Redesigning an antibody Fv against a cold shock domain protein

The starting design was an antibody Fv seated on a cold shock domain-containing protein from the Rhizobium/Agrobacterium group, gripping it with CDR-H2, CDR-H3, CDR-L1 and CDR-L3.

Target: MAQGKVKWFDVNRKYGFIKPDDGGPDVFVHLSEVMKAKLPHLRPGVSIAYTLEIEDGKRSAKELSPATMSVDPKSPAQIMKEPPNDFADEFEQEWGLRQA

Starting design: VH: QVQLVQSGAEVKKPGASVKVSCKASGYTFTNYPISWVRQAPGQGIEWMGWIYAKFGITNYAQKVQGRVTMTTDRSTSTAYMDLRSLRSDDTAVYYCARNPNFLDRGYLFWFSMDVWGQGTTVTVSS VL: DVVMTQSPLSLPVTLGQPASISCRSSQSLVDYYGNNRLNWFQQRPGQSPRRLIYKASNRDSGVPDRFSGSGSGTDFTLKISRVEAEDVGFYYCMQNLASEDTFGGGTKVEIK

A model of the two together, with the target as the first chain:
């Protein structure tokens, strides 16, 4: 398992990069790996464990694990409000899911 | 009303394939993953995978990896689960279900299956 | 491969009496924000599963308040305060923390 810190990640672009702790080249990470690991986010500076895959010189992260994501995150109330008790209707309305 | 309506029962022989459909209505289809699970006769529930149409991303259970393909047709709001190389122990009721996952300001909220289809019985016998 | 273990496997209950179902996971279900990713589903005879509880204790819309979920970490409980005839069926716990969702083996609730 390799370790690194998120350099940047953009959900709309569906990818980002991790800066390895060992000082190596940046490692590509795709949204699919974030979703498979069910991570809530990859904010810049978050520490993350991953399996390094190298194919044709391209370095990518697989099997993500948030080894230190607990380092001083905002409270659930500060980051995101808890989903409402009337989960389907209020959730869709407040989070814009009905617009599409 | 959020609703998932599945295709009808199928009888197959070992080695064949089956493709089950799941038509969604009452919500924006691409915003939510569709999960697939199955329940063998007299047994519990086994998760097979999910597909997230908005991103074109799938995640398959290891047990069926290599034999399953999940797809969607956005124009008809329909998800599909194709299971190949059928064996008798694939006999089960197959369900689709919606995961009301949510994305806001770069944060992903992971929720379990809230709305389920009616089920599709697949029987695999010689 | 998080293993979910339910008990009891069969739960005969007198109408109007309470019922309690236990679920234990092979690892903690606490996520990054401190939420327990543990869910409860009801499957009435001949029907599809229906979600009752998410995040261990949050009741879905339309679920009667006689259903309640509790617990954290690895040990969870579903309680029905007064069992009604329509509560007969199977109940499943399920974790959605790991990459693969896994269900408990189920508990059959029946009227004795």
């Amino acid at each position: 398992m390799a370790q690194g810190k998120v350099k940047w990640f953009d959900v709309n672009r569906k990818y980002g990069f991790i800066k390895p702790d060992d000082g190596g080249p940046d490692v590509f990470v795709h949204l699919s790996e974030v979703m498979k690991a069910k991570l809530p986010h990859l904010r810049p500076g978050v520490s993350i464990a991953y399996t390094l895959e190298i194919e044709d010189g391209k370095r990518s992260a697989k099997e993500l694990s948030p080894a230190t994501m607990s380092v001083d995150p905002k409270s659930p109330a500060q980051i995101m409000k808890e989903p409402p008790n009337d989960f389907a209707d209020e959730f869709e309305q407040e989070w814009g899911l009905r617009q599409a | 009303q959020v609703q998932l309506v599945q295709s009808g029962a199928e009888v197959k022989k070992p080695g064949a394939s089956v493709k089950v459909s799941c038509k969604a209505s009452g919500y924006t289809f691409t915003n939510y993953p569709i999960s697939w699970v199955r329940q063998a006769p007299g047994q519990g529930i086994e998760w097979m995978g999910w597909i997230y149409a908005k991103f074109g991303i799938t995640n398959y259970a290891q047990k069926v990896q290599g034999r399953v393909t999940m797809t969607t047709d956005r124009s008809t709001s329909t998800a599909y689960m194709d299971l190949r190389s059928l064996r008798s122990d694939d006999t089960a009721v197959y369900y689709c279900a919606r995961n009301p996952n949510f994305l806001d300001r770069g944060y992903l909220f992971w929720f379990s299956m809230d709305v389920w289809g009616q089920g599709t019985t697949v029987t695999v016998s010689s | 491969d998080v293993v979910m273990t339910q008990s009891p496997l069969s739960l005969p209950v007198t109408l109007g009496q309470p019922a309690s179902i236990s679920c234990r996971s092979s690892q903690s279900l606490v996520d990054y924000y401190g939420n327990n990713r543990l869910n409860w589903f009801q499957q009435r005879p001949g029907q599809s599963p229906r979600r009752l509880i998410y995040k261990a204790s949050n009741r879905d819309s339309g679920v009667p308040d006689r259903f309640s979920g509790s617990g954290s970490g690895t040990d969870f409980t579903l309680k029905i305060s007064r069992v009604e005839a329509e509560d007969v069926g199977f109940y499943y716990c399920m974790q959605n923390l790991a990459s693969e969702d896994t269900f408990g083996g189920g508990t059959k609730v029946e009227i004795k």

Numbering is sequential along each chain; antibody residues are marked heavy or light, and the rest are the target's. Heavy Trp50, Tyr52, Phe55, Leu108 and Trp110 surrounded the target's helical Met35. Light Tyr32 and Tyr33 lay against the target's Pro40, and light Asp101 formed a salt bridge with Lys38. All structures and binding outcomes here were computed, with no experiment behind them.

The first round evaluated heavy p.Asn59Ser/p.Phe102Leu/p.Arg105Ile, which hurt predicted binding. The serine hardly reached Lys36, while the two smaller CDR-H3 side chains let go of Trp95, Leu97 and Met80. Lost reach probably mattered, and the starting design stayed.

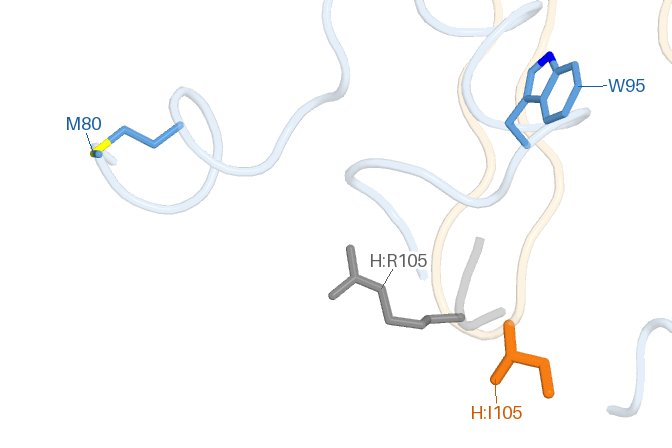
Heavy p.Arg105Ile with Met80 and Trp95, showing the old side chain in gray, the new in orange and target residues in blue. In every panel, a dashed line is a polar contact in that particular model; the description keeps to bonds found in a majority of the models.

The complex carrying heavy p.Ile57Leu and light p.Arg37Glu was predicted to hold about as tightly as the start. The CDR-H2 leucine added Met35, but the pose shifted and heavy Tyr107 lost its hydrogen bond to Arg43. Gains and losses apparently balanced, and neither edit was kept.

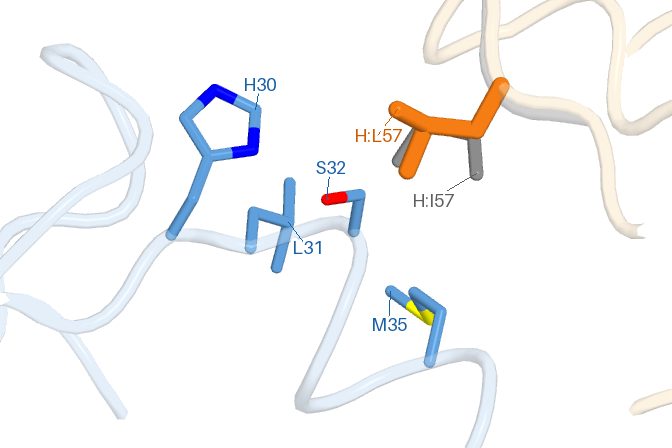
Heavy p.Ile57Leu with Leu31, Ser32 and Met35, the old binder superposed on the new pose.

For heavy p.Phe55Trp/p.Asn59Val/p.Arg105Gln, computed affinity declined. The bulkier CDR-H2 ring exchanged Met35 for Lys14, the valine still met Lys36, and the glutamine gave up Met80. Poorer packing on the methionines may have been the cost.

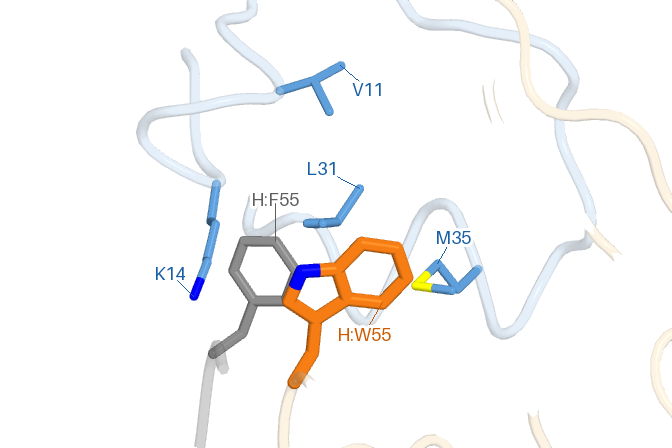
Heavy p.Phe55Trp with Lys14, Leu31 and Met35.

With heavy p.Tyr32Trp/p.Phe55Gln/p.Arg105Gly and light p.Tyr33Trp in place, binding was expected to decrease from the start. Hydrogen bonds formed to Glu92 and Arg43, and light Trp33 traded Ile79 for Ala77. Heavy positions 55 and 105 again released Met35 and Met80, which the polar gains seemingly could not offset.

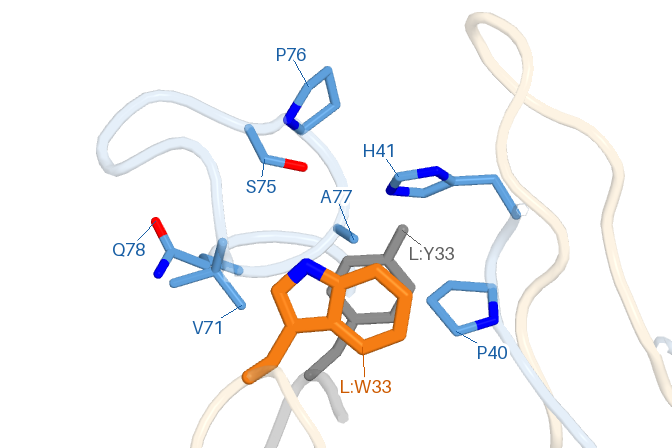
Light p.Tyr33Trp with Pro40 and Ala77.

The modelled interaction with heavy p.Leu103Gln/p.Gly106Gln and light p.Asn35Ala benefited. Two largely idle CDR-H3 positions now packed against Val11, with heavy Gln103 hydrogen-bonding to Asn12 and heavy Gln106 to the Val11 backbone. Glutamine's length and amide plausibly suited this polar patch, while light position 35 stayed out of contact. This became the best design so far.

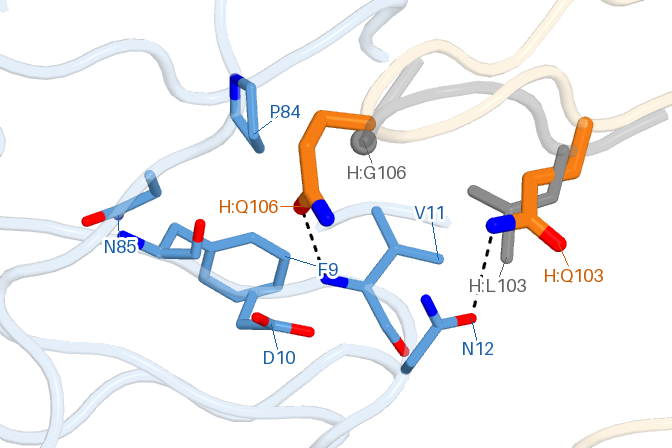
Heavy p.Leu103Gln/p.Gly106Gln with Asp10, Val11 and Asn12.

On that background came heavy p.Asp104Val/p.Trp110Tyr, which hurt predicted binding. Heavy Trp110 had packed on Met35 and Lys38 and bonded to the backbone of Lys38 and Leu39. The Fv now sat differently, with the tyrosine disengaged and the valine only grazing Ala88 and Glu92. Neither edit could be blamed alone.

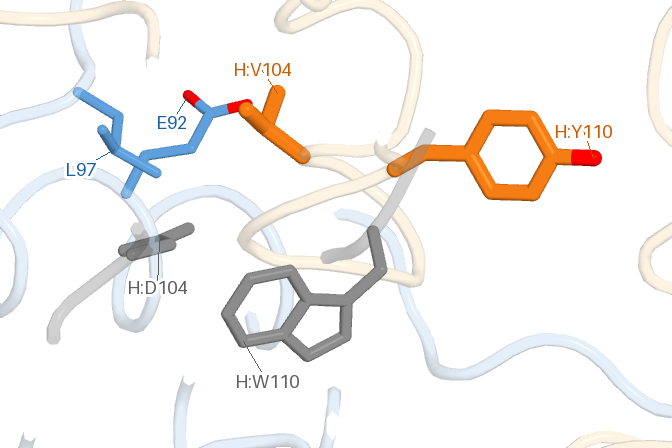
Heavy p.Asp104Val/p.Trp110Tyr with Glu92 and Leu97, the old binder superposed on the new pose.

The complex with heavy p.Phe55Trp/p.Ile57Thr and light p.Arg37Leu was predicted to be far weaker than the best design so far. In a different pose, heavy Trp55 lacked the earlier Val11 contact and hydrogen bond to Lys14. The threonine abandoned Leu31 and Met35, perhaps being too small and polar for that greasy helix face.

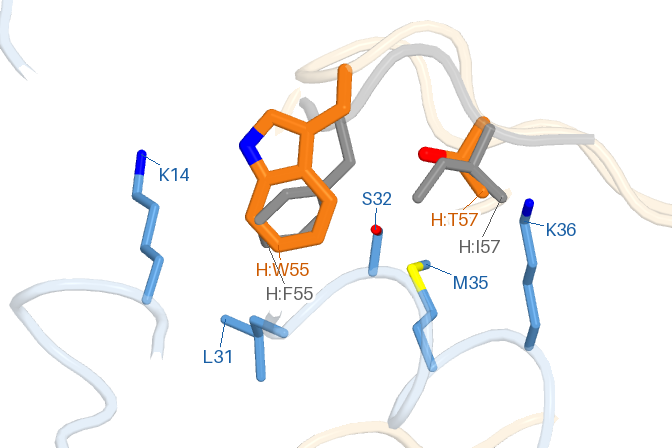
Heavy p.Phe55Trp/p.Ile57Thr with Lys14, Leu31 and Met35, the old binder superposed on the new pose.

For heavy p.Tyr107Ile/p.Leu108Glu/p.Phe109Met and light p.Asp101Glu, computed affinity fell steeply. The Lys38 salt bridge survived, but the edited CDR-H3 stretch came away from Met35, Pro40, His41, Arg43 and Met80, and heavy Gln106 also detached. A charge where leucine had met nonpolar surface was a likely contributor.

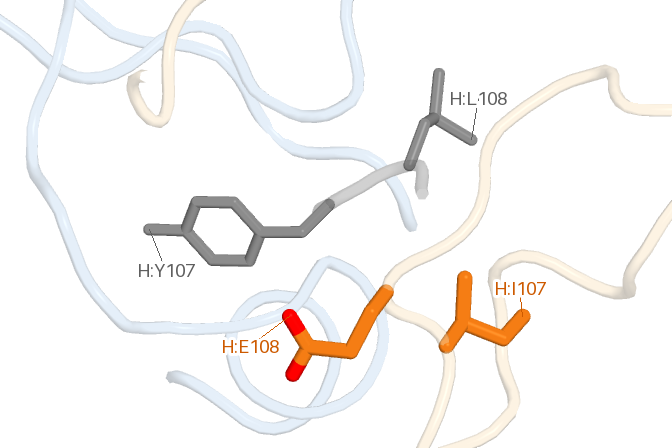
Heavy p.Tyr107Ile/p.Leu108Glu, the old binder superposed on the new pose, with no target residue near enough to draw.

Once heavy p.Phe55Ser/p.Tyr107Asn and light p.Tyr32Ser were introduced, binding was expected to drop sharply. The pose changed, and these positions lost packing on Val11, Leu31, Met35 and the loop from Leu39 to Arg43. Small polar groups presumably could not cover what the rings had.

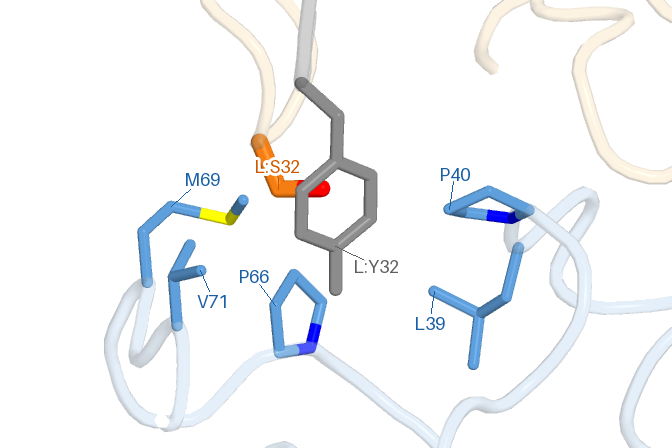
Light p.Tyr32Ser with Leu39, Pro40 and Pro66.

The modelled interaction with heavy p.Thr58Asp and light p.Tyr32Phe/p.Leu97Trp suffered badly. The phenylalanine preserved packing on Leu39, Pro40 and Pro66, and the other two positions remained peripheral. Heavy Gln106 lost Asp10 and Val11 as the pose shifted, but the edited residues' own contacts did not explain so large a fall.

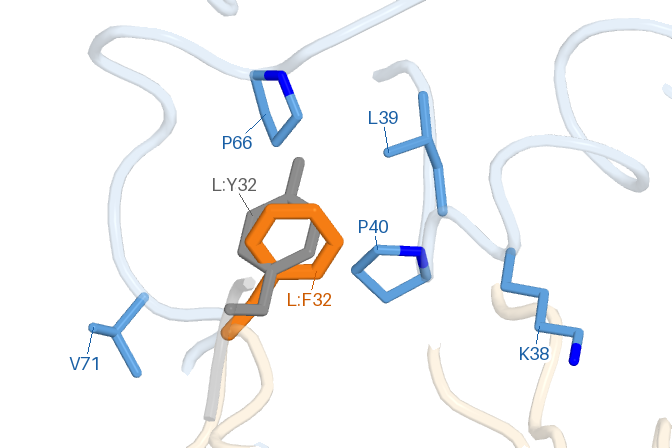
Light p.Tyr32Phe with Leu39, Pro40 and Pro66.

The next round evaluated heavy p.Tyr107Gly and light p.Tyr32Arg/p.Asp101Arg, which greatly hurt predicted binding. No reliable pose emerged. The edits removed rings from His41, Arg43 and Pro40 and made Lys38's acidic partner positive, so lost packing and repulsion were both plausible.

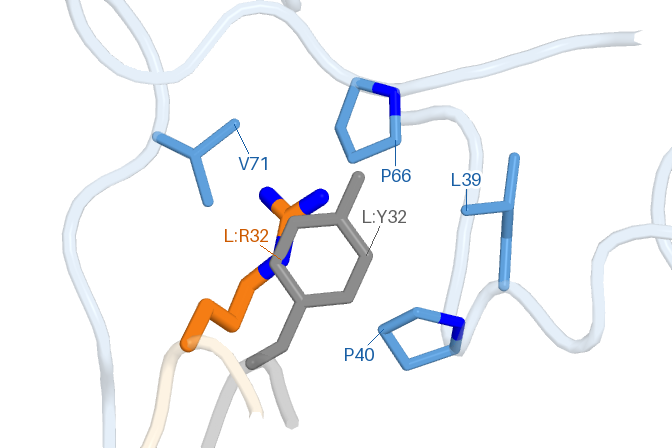
Light p.Tyr32Arg, superposed on the earlier pose, with Leu39, Pro40 and Pro66.

The complex carrying heavy p.Asp104Val/p.Ser112Gly was predicted to hold more tightly than the best design so far. Where the aspartate had lacked a steady partner, valine settled against Pro76, Ile79 and Met80, a nonpolar helical patch likely to prefer it. The glycine made no lasting contact, but may have helped the loop adjust, since the same valine had missed this patch when paired with heavy Tyr110. Both edits were carried forward.

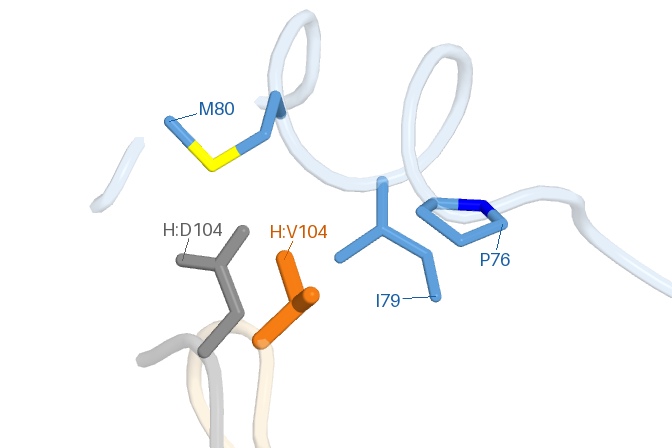
Heavy p.Asp104Val with Pro76, Ile79 and Met80.

For heavy p.Tyr52Arg/p.Arg105Gln/p.Tyr107Phe and light p.Asp101Val, computed affinity declined severely. The Fv could not be placed with confidence. Valine could not sustain the Lys38 salt bridge, and arginine probably suited Met35 less than the ring it replaced.

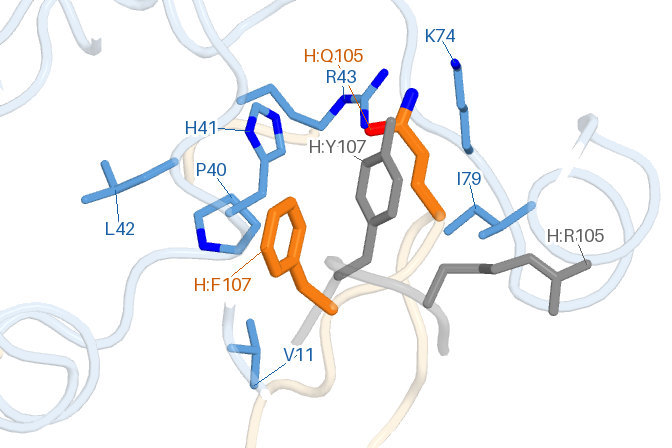
Heavy p.Arg105Gln/p.Tyr107Phe, superposed on the earlier pose, with His41, Arg43 and Ile79.

With heavy p.Tyr52Pro and light p.Tyr32Lys/p.Leu97Asp/p.Asp101Gly, binding was expected to decrease greatly. Again the pose was uncertain. Removing the rings from Met35 and Pro40, along with Lys38's salt-bridge partner, may have left too little to anchor it.

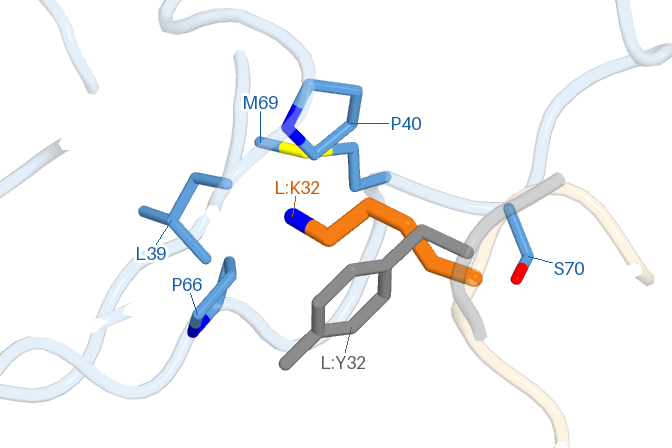
Light p.Tyr32Lys, superposed on the earlier pose, with Pro40, Pro66 and Met69.

The modelled interaction with heavy p.Tyr52Phe/p.Phe55Met/p.Asn59Leu and light p.Leu97Gly was essentially unaffected. Heavy Phe52 still covered Met35, suggesting the hydroxyl was dispensable. The methionine retained Lys14 and Leu31, though not Val11 or Met35, and the leucine retained Lys36. These edits were not kept.

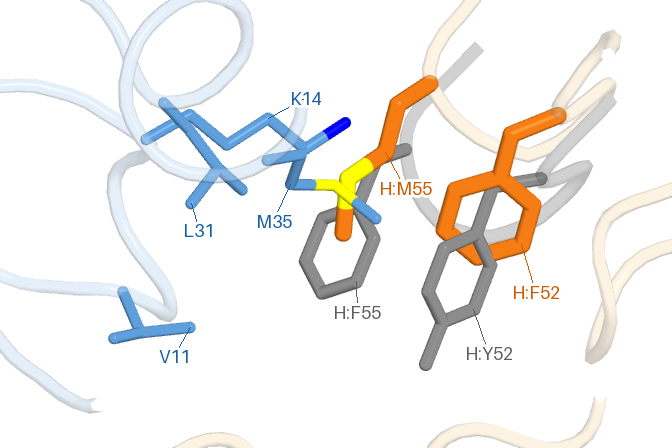
Heavy p.Tyr52Phe/p.Phe55Met with Lys14, Leu31 and Met35.

Binding was then evaluated for heavy p.Tyr52Ser/p.Asn59Glu/p.Val104Ile and light p.Leu97Arg, which were predicted to weaken it. The serine no longer reached Met35, and the isoleucine held Ile79 and Met80 but missed Pro76. The glutamate lay against Lys36 without a salt bridge and the arginine stayed marginal, so little seemed to repay the lost packing.

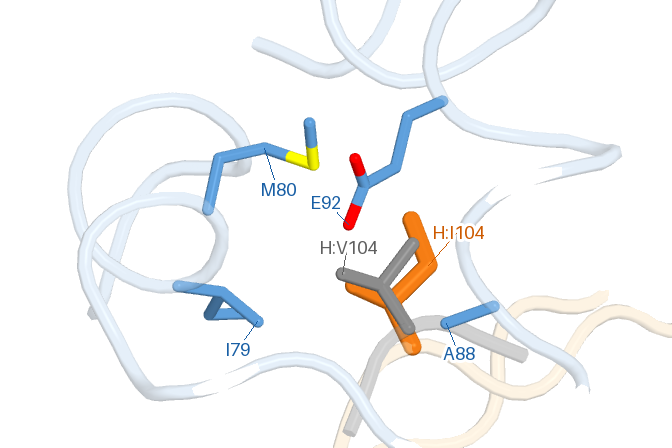
Heavy p.Val104Ile with Ile79 and Met80, the old binder superposed on the new pose.

The complex with heavy p.Trp110Tyr and light p.Ala35Asn/p.Leu97Asn/p.Ser99Asn was predicted to be tighter than the best design so far. This time heavy Tyr110 stayed engaged, packing on Met35, Lys38 and Leu39 and bonding to the Leu39 backbone, so its fit apparently depended on its surroundings. Light Asn99 packed on Lys36 in place of a hydrogen bond, while light Asn97 and the restored light Asn35 made little or no contact. These modest changes did not clearly explain the gain, and all were kept.

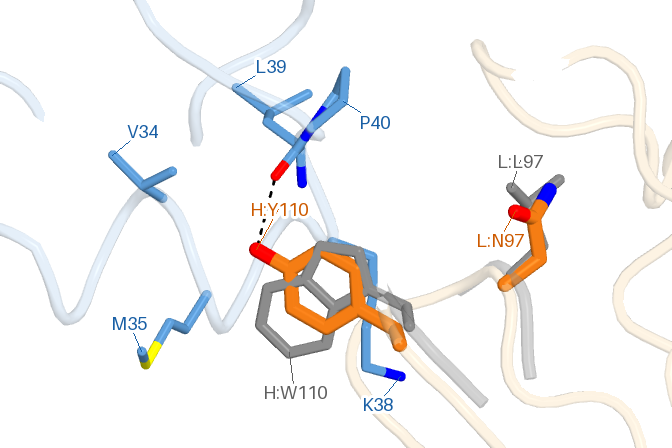
Heavy p.Trp110Tyr and light p.Leu97Asn with Met35, Lys38 and Leu39.

That design was the best overall, predicted to bind far better than the start. It carried heavy p.Leu103Gln/p.Asp104Val/p.Gly106Gln/p.Trp110Tyr/p.Ser112Gly and light p.Leu97Asn/p.Ser99Asn, and its interface was modelled with confidence.

Final design: VH: QVQLVQSGAEVKKPGASVKVSCKASGYTFTNYPISWVRQAPGQGIEWMGWIYAKFGITNYAQKVQGRVTMTTDRSTSTAYMDLRSLRSDDTAVYYCARNPNFQVRQYLFYFGMDVWGQGTTVTVSS VL: DVVMTQSPLSLPVTLGQPASISCRSSQSLVDYYGNNRLNWFQQRPGQSPRRLIYKASNRDSGVPDRFSGSGSGTDFTLKISRVEAEDVGFYYCMQNNANEDTFGGGTKVEIK

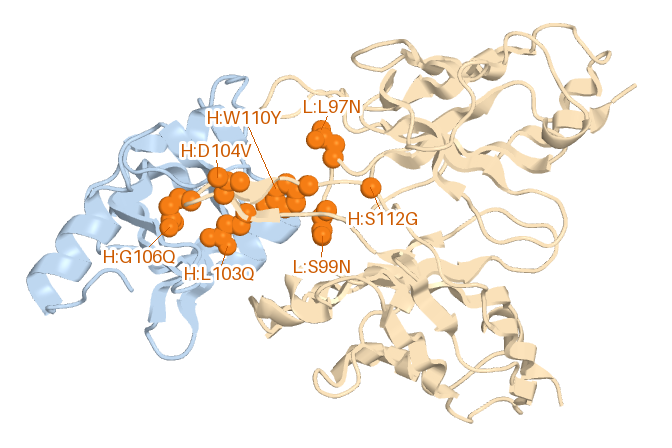
The final complex, with the target pale blue, the binder pale orange and side chains that differ from the start as orange spheres.

The predictions favored a nonpolar cover over Leu31 and Met35, with rings at heavy 50 and 52, phenylalanine or possibly methionine at heavy 55, and isoleucine or leucine at heavy 57. Along the Lys38 to Arg43 loop they favored heavy Tyr107 and Leu108, a hydrogen-bonding aromatic at heavy 110, light Tyr32 and an acid at light 101. CDR-H3 did best with glutamines at heavy 103 and 106 reaching the Val11 patch, and heavy Val104, Arg105 and Phe109 against the target's Pro76 to Met80 helix. The predictions generally disfavored designs that replaced interface rings with small or charged residues, put tryptophan at heavy 55, gave up heavy Arg105 or removed the acid facing Lys38. Because edits always came in groups, these preferences belong to combinations and may not transfer singly.